# Minibinder mutations against RaiA

The target is the bacterial ribosome-associated translation inhibitor RaiA.

Target sequence: MNITLSYKDVEHREPVEREIARHKTKLSRLLKRYAPDLVQVHGAFEKHPRRAQYEFSLNLSLPTGTLHANAQGPDLRTSVKEAFAELVRQLHKHQGKLRREHEWKRKRSRRAAGD

Starting binder sequence: DKEIRKAVLKKFKKILKKEKDVKSYEFYGSERGKSSDGKDFYLFFAVEYLKSGKKKFYLFLYYNGKVSLVLEFED

Folding the sequences together gives this model.
């Protein structure tokens, strides 16, 4: 699993990276069936000085599709934790979507069926 | 493409041999994609029909010469 990070209006990046690492292991476990180099994660962290808010976004690219999660909170921990929680929820929804798409593809690709 | 399909089908047939109540199966459909560094991967879809009347669905990934089972579910 490859993870990249971008930052806006953040002076100290290490606390953000430490918090993200706390959630990375759980996400990696949920995605272990994919080849690691086909799992791309981009995180974008922004401090909103006027609103005293922190925003964290996650984009997850899989061979089966892309997922997006976003959260804002009053502190670094809250925004990161909630963004990861939403991403996990989106991953579960993605599995349901794949089940429905599998049936549609079966109908269209009948020449490959039945060998 | 034919060799890739053959490798994935071989993996699927190994799974079917371990199943007690297989009635029939369909092996169909591929989608091609690229990794971030431009390497090809392939997704293959298959369904197993059980004697009970239930179905099992499989999604396989072919990447870097390896076949892996990404998703399976029963309906």
């Amino acid at each position: 699993m490859n993870i990249t990070l971008s930052y806006k209006d953040v002076e100290h990046r290490e606390p953000v990276e430490r918090e993200i690492a706390r959630h990375k292991t759980k996400l990696s476990r949920l995605l272990k069936r994919y080849a690691p180099d086909l799992v791309q994660v981009h995180g974008a962290f922004e401090k909103h000085p006027r609103r005293a808010q922190y925003e964290f976004s996650l984009n997850l690219s899989l061979p089966t599709g892309t997922l997006h999660a976003n959260a804002q909170g009053p502190d670094l921990r809250t925004s990161v934790k909630e963004a990861f929680a939403e991403l996990v929820r989106q991953l579960h929804k993605h599995q349901g979507k794949l089940r429905r798409e599998h049936e549609w593809k079966r109908k269209r690709s009948r020449r490959a069926a039945g060998d | 493409d034919k060799e890739i399909r053959k490798a994935v089908l071989k993996k699927f047939k190994k799974i079917l041999k371990k199943e007690k109540d297989v009635k029939s199966y369909e092996f169909y459909g591929s989608e091609r994609g690229k990794s971030s560094d431009g390497k090809d991967f392939y997704l293959f879809f298959a369904v197993e029909y059980l004697k009970s009347g239930k179905k099992k669905f499989y999604l396989f990934l072919y990447y870097n010469g390896k076949v892996s089972l990404v998703l399976e579910f029963e309906d």

Every structure and binding effect described here is computed, and none has been measured.

1. Phe41→Asp scores far below the starting design, which is the first incumbent. On the binder's third strand, Phe41 rests against target Leu38 and Pro63. Aspartate offers this nonpolar patch a short, charged side chain that is costly to bury, which probably explains why the mutant cannot be placed reliably on the target.

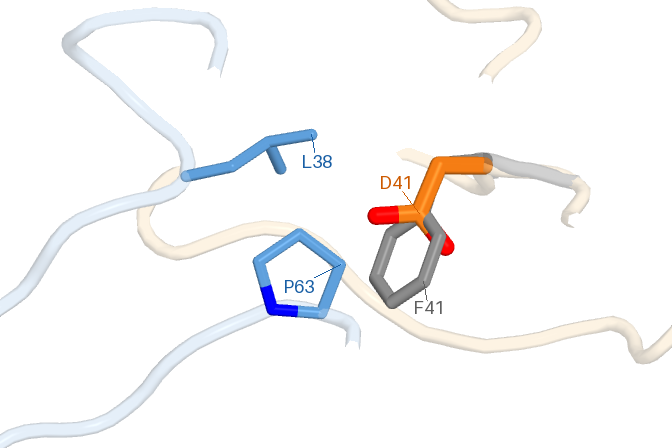
Phe41→Asp overlaid on the incumbent's pose, with the old side chain in gray, the new one in orange, and target Leu38 and Pro63 in blue. Dashes in these pictures mark polar contacts in a single prediction; only those that persist from model to model count as bonds in the text.

2. With Leu43→Tyr/Tyr58→Thr/Leu69→Gln, predicted affinity decreases. In the incumbent, Leu43 lies against target Thr64, the backbone of Tyr58 hydrogen-bonds to target His102, and Leu69 grazes target Arg33. The mutant's binding mode is uncertain. Tyrosine may be too bulky at position 43, but any of the three mutations could be responsible, and none is kept.

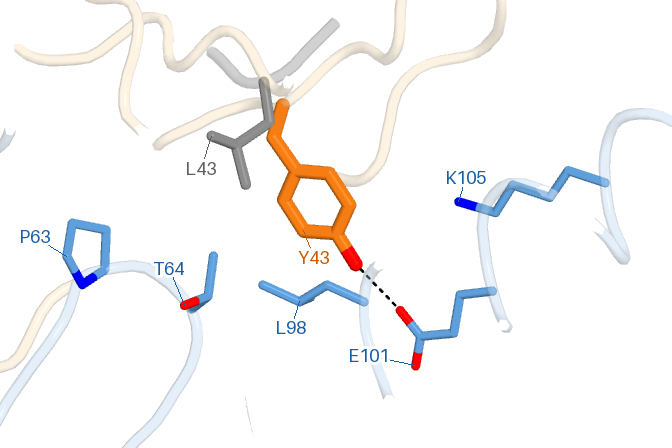
Leu43→Tyr with target Pro63, Thr64, Leu98, Glu101 and Lys105.

3. Leu9→His/Phe41→Val/Tyr63→Leu/Asp75→Trp scores far below the incumbent. Binder Leu9 has no lasting contact, but the other three do: Phe41 covers target Leu38 and Pro63, Asp75 pairs with target Arg99, and Tyr63 lies across target Ala35, Asp37 and Leu38 while hydrogen-bonding to that aspartate. No dependable complex emerges for the mutant, plausibly because two rings around target Leu38 disappear together.

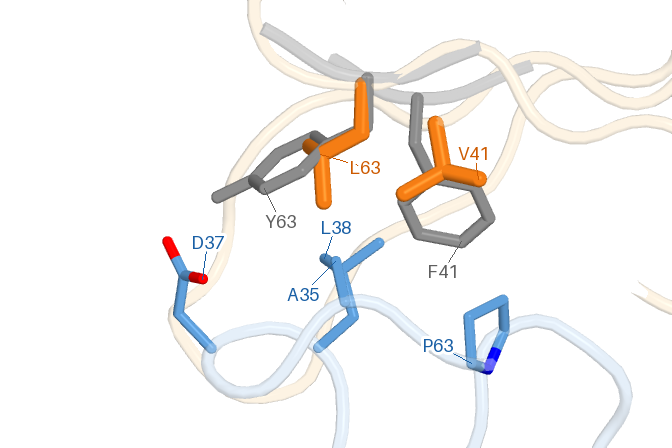
Tyr63→Leu and Phe41→Val overlaid on the incumbent's pose, with target Ala35, Asp37, Leu38 and Pro63.

4. Ala46→Asn decreases predicted affinity. Binder Ala46, on the third strand, hydrogen-bonds to target His102 through its backbone, which asparagine could in principle also do. The mutant's placement is unclear, so contacts cannot settle the cause. A larger, polar side chain may disturb the strand itself.

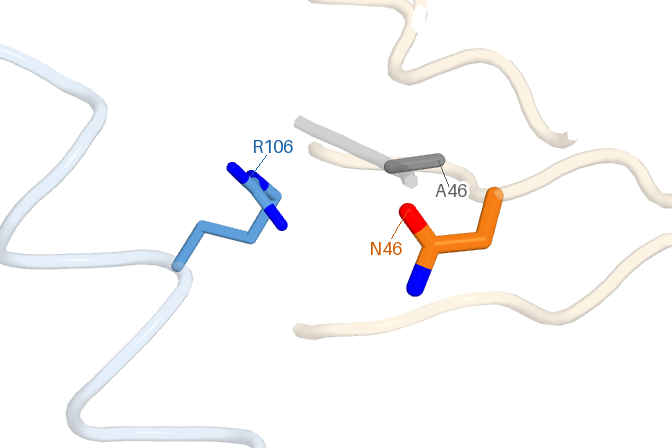
Ala46→Asn with target Arg106.

5. Asp37→Ser/Phe45→Trp/Glu72→Asp/Asp75→Asn scores above the incumbent and replaces it. Binder Trp45 meets target His102 and Lys105 as phenylalanine does, but with a broader ring. Asp72 forms a salt bridge with target Arg33, which glutamate only brushes. Asn75 gives up the bridge to target Arg99, and position 37 has no stable contact before or after. The binder also loses the Ala46 backbone bond and the contact of Tyr28 with target Ser109. The larger ring and new bridge may outweigh these losses, though no single mutation can be credited.

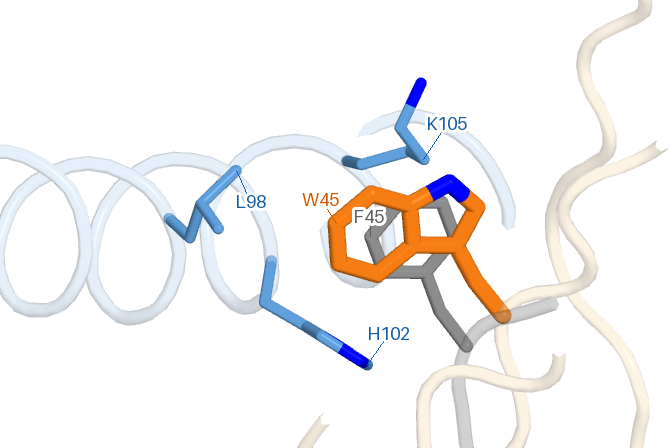
Phe45→Trp with target Leu98, His102 and Lys105.

6. With Phe44→Ala, predicted affinity increases, and the mutant becomes the incumbent. Neither side chain engages the target steadily, and binder Val47 loses its contact with target Arg106, so the contacts do not explain the gain. Side chains alternate sides along a strand, so position 44 probably faces away from the target and acts through the binder's own fold.

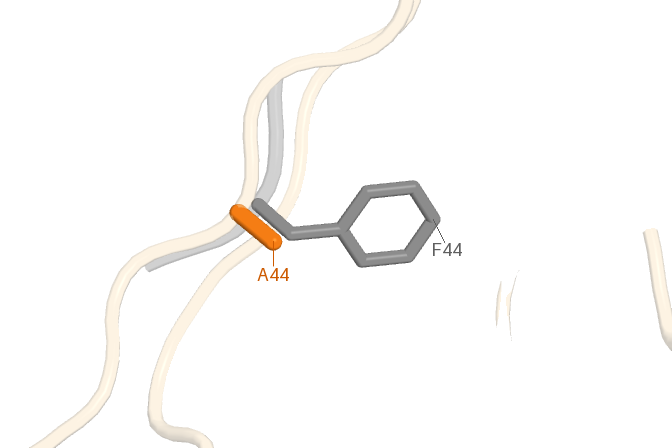
Phe44→Ala, with no target residue near enough to be drawn.

7. Tyr28→His/Lys39→Ser/Leu71→Ile scores below the incumbent. On the first strand, His28 hydrogen-bonds to target His102 and Arg106 but lacks the tyrosine's contacts with target Lys105 and Ser109. Ser39 loses a salt bridge to target Asp37, and Ile71 touches target Gln95 instead of Leu98 and Arg99. Binder Trp45 also parts from target Lys105, and binder Tyr49 loses its bond to target Arg110. The new hydrogen bonds apparently do not cover these losses.

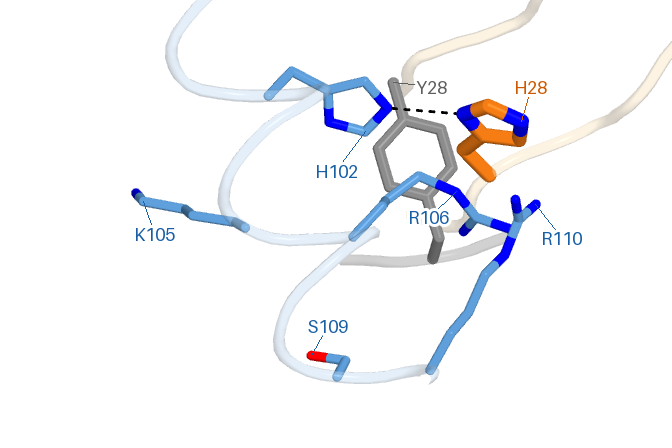
Tyr28→His with target His102, Lys105, Arg106, Ser109 and Arg110.

8. For Tyr28→Glu/Phe41→Tyr/Leu43→Met, predicted affinity decreases sharply. The local contacts look reasonable: Glu28 bonds to target His102 and pairs with target Arg106, while Tyr41 and Met43 keep their predecessors' partners. Elsewhere, however, binder Glu26, Trp45 and Phe73 lose contacts with target Arg110, Lys105 and His102, respectively. Removing the ring at 28, or adding a hydroxyl beside a nonpolar patch at 41, may unsettle the wider fit.

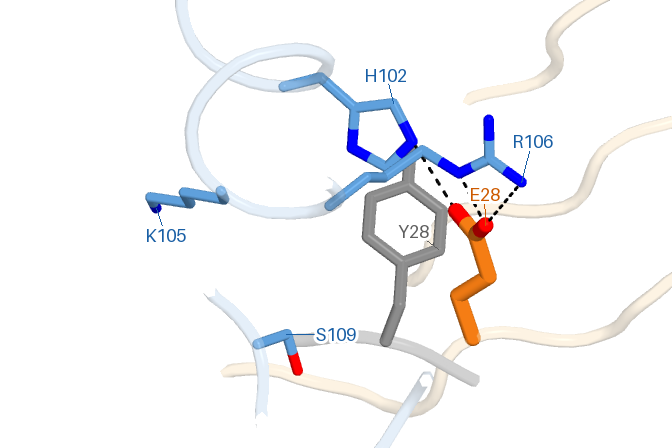
Tyr28→Glu with target His102, Lys105, Arg106 and Ser109.

9. Phe57→Asn scores above the incumbent and is carried forward. On the fourth strand, both side chains lie against target His102, and the only contact change is the loss of a backbone hydrogen bond from binder Tyr28 to target Ser109. That does not account for the gain. A compact polar residue may simply suit the surroundings, which include target Glu103 and Arg106.

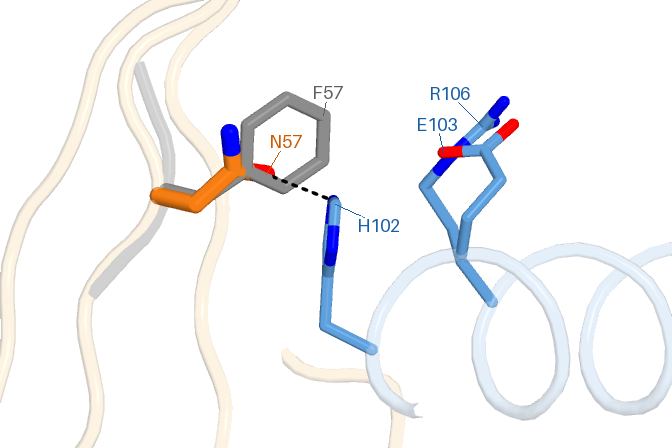
Phe57→Asn with target His102, Glu103 and Arg106.

10. Arg32→Tyr/Trp45→Phe/Asn57→Phe/Tyr63→His decreases predicted affinity. Binder Phe45 fails to reach target Leu98, which the tryptophan now touches. His63 keeps the hydrogen bond to target Asp37 but loses target Ala35, and position 32 stays out of the interface. Phe57 adds contacts with target Glu103 and Arg106, yet reverses the favorable change of mutant 9. That reversal and the smaller rings at 45 and 63 may all contribute, despite new bonds from binder Tyr28 to target His102.

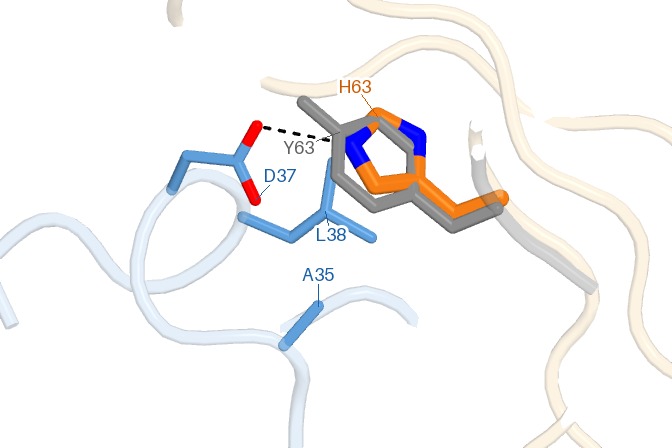
Tyr63→His with target Ala35, Asp37 and Leu38.

11. Gly29→Glu/Lys55→Asn/Leu71→Phe increases predicted affinity, giving a new incumbent. Asn55 removes a positive charge from beside target Arg106. On the fifth strand, Phe71 keeps the contact with target Leu98 and extends to Gln95, while Glu29, in a loop, finds no steady partner. Binder Asn75 gains a hydrogen bond to target Glu103, and Tyr49 trades a bond to target Arg106 for contact with Arg110. Less repulsion and fuller packing are both plausible causes.

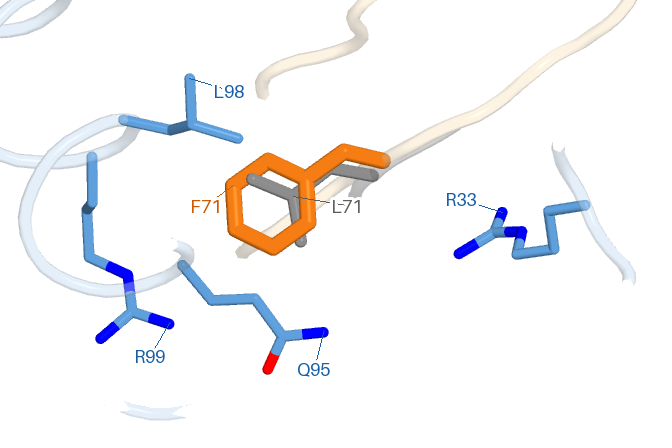
Leu71→Phe with target Arg33, Gln95, Leu98 and Arg99.

12. Lys10→Glu/Glu31→Asp/Val47→Ala/Leu69→Pro scores below the incumbent. The shorter Asp31 loses the salt bridge to target Lys105, Ala47 no longer reaches target Arg106, and binder Leu43 slips off target Thr64. Position 10 remains away from the interface. Pro69 gains a backbone hydrogen bond with target Arg33 and binder Glu29 takes over the lysine, but the shortened side chains, or the strain of proline in a strand, seem to cost more.

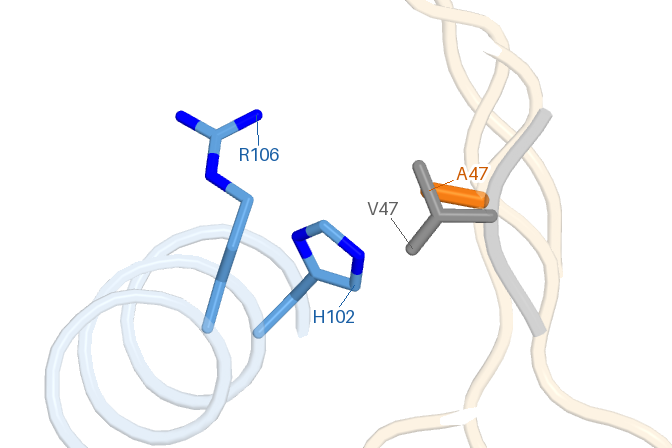
Val47→Ala with target His102 and Arg106.

13. Phe73→Leu scores far below the incumbent. From the fifth strand, the ring spans Arg99, His102 and Glu103 on the target helix. Leucine touches target Gln95 and Arg99 instead, and binder Asn57 and Leu61 lose, respectively, a hydrogen bond to target His102 and a contact with target Pro63. As a lone mutation, this suggests that hydrophobicity is not enough here and that the ring's reach and flat face matter.

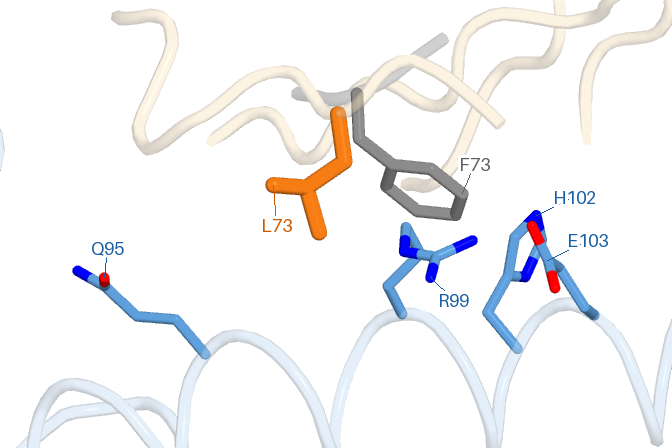
Phe73→Leu with target Gln95, Arg99, His102 and Glu103.

14. Asn57→His leaves predicted affinity about unchanged, so asparagine stays. Both residues lie against target His102 and hydrogen-bond to it. Histidine also reaches target Arg106, but binder Val47 loses that contact, and Tyr49 shifts toward the same arginine at the expense of packing against target Arg110. The exchanges appear to cancel.

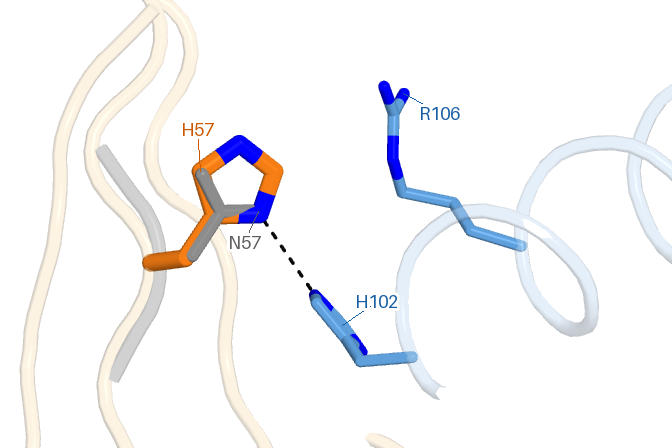
Asn57→His with target His102 and Arg106.

15. Leu61→Val scores about level with the incumbent and is not adopted. Leucine, on the fourth strand, contacts target Leu38 and Pro63, whereas valine only skims Leu38. This packing seems to add little, perhaps because binder Phe41 covers the same two residues.

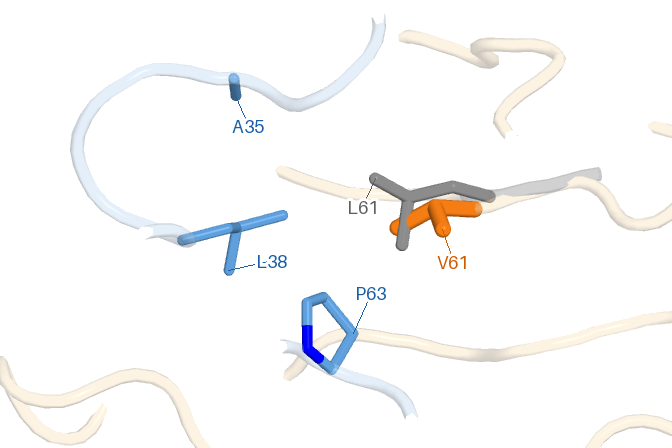
Leu61→Val with target Ala35, Leu38 and Pro63.

16. With Ser36→Asn/Leu43→Met/Val47→Ser/Phe71→Ser, predicted affinity decreases. Asn36 and Ser47 gain hydrogen bonds to target Ser61 and His102, respectively, and Met43 keeps the leucine's contacts. However, position 47 loses its packing against target Arg106, and Ser71 cannot cover target Gln95 and Leu98 as the ring does. Binder Trp45 also leaves that leucine, and Asn57 loses its hydrogen bond. The new polar contacts seem a poor exchange for buried nonpolar surface.

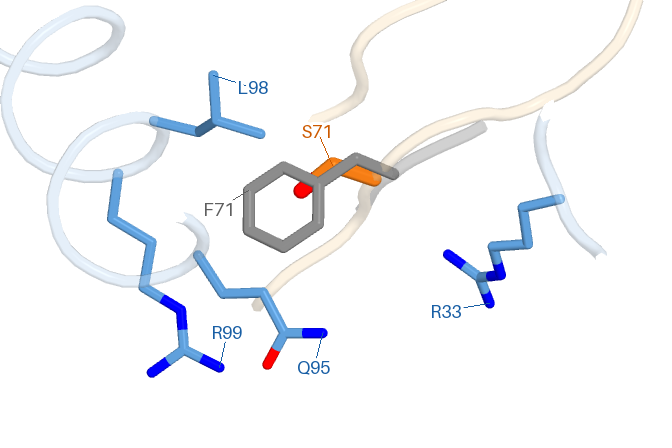
Phe71→Ser with target Arg33, Gln95, Leu98 and Arg99.

17. Glu31→Asp/Asn57→Gly/Asp72→Glu/Asn75→Asp scores far below the incumbent. Glu72 preserves the salt bridge to target Arg33, but Asp31 loses the one to target Lys105. Gly57 has no side chain to hold target His102 and may loosen its strand. Asp75 drops the hydrogen bond to target Glu103, which it would tend to repel, and binder Phe73 loses that residue too. Several losses probably add up.

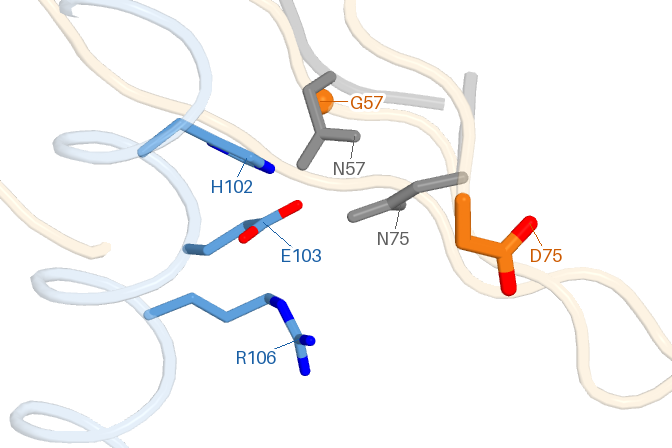
Asn75→Asp and Asn57→Gly with target His102, Glu103 and Arg106.

The best design overall is mutant 11, whose predicted affinity is far above that of the start and whose interface is modelled with confidence. It carries Gly29→Glu/Asp37→Ser/Phe44→Ala/Phe45→Trp/Lys55→Asn/Phe57→Asn/Leu71→Phe/Glu72→Asp/Asp75→Asn.

Final binder sequence: DKEIRKAVLKKFKKILKKEKDVKSYEFYESERGKSSSGKDFYLAWAVEYLKSGKNKNYLFLYYNGKVSLVFDFEN

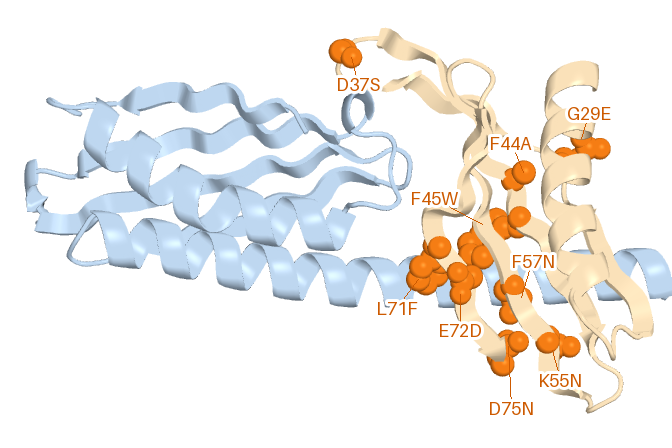
The final complex, with the target in pale blue, the binder in pale orange, and side chains that differ from the start as orange spheres.

Against RaiA, the predictions favor a sheet that presents aromatic side chains to two areas. On the target helix around Leu98 and His102, binder Phe73 has the clearest support, joined by Tyr28, Trp45 and Phe71, whose evidence comes from combined mutations. Around target Leu38 and Pro63, the favored binder residues are Phe41 and Tyr63, with Leu43 alongside and either leucine or valine at 61.

Around these rings, the predictions favor complementary polar groups. Binder position 57 takes asparagine or histidine against target His102. Binder Glu26, Glu31 and Asp72 pair with target Arg110, Lys105 and Arg33, respectively, while neutral Asn55 and Asn75 avoid like charges near target Arg106 and Glu103. Away from the interface, alanine is preferred to phenylalanine at binder position 44.

The predictions disfavor aspartate at binder position 41, asparagine at 46 and leucine at 73. Less certainly, they disfavor shortening binder Glu31 or Val47, and giving up nonpolar packing for extra hydrogen bonds.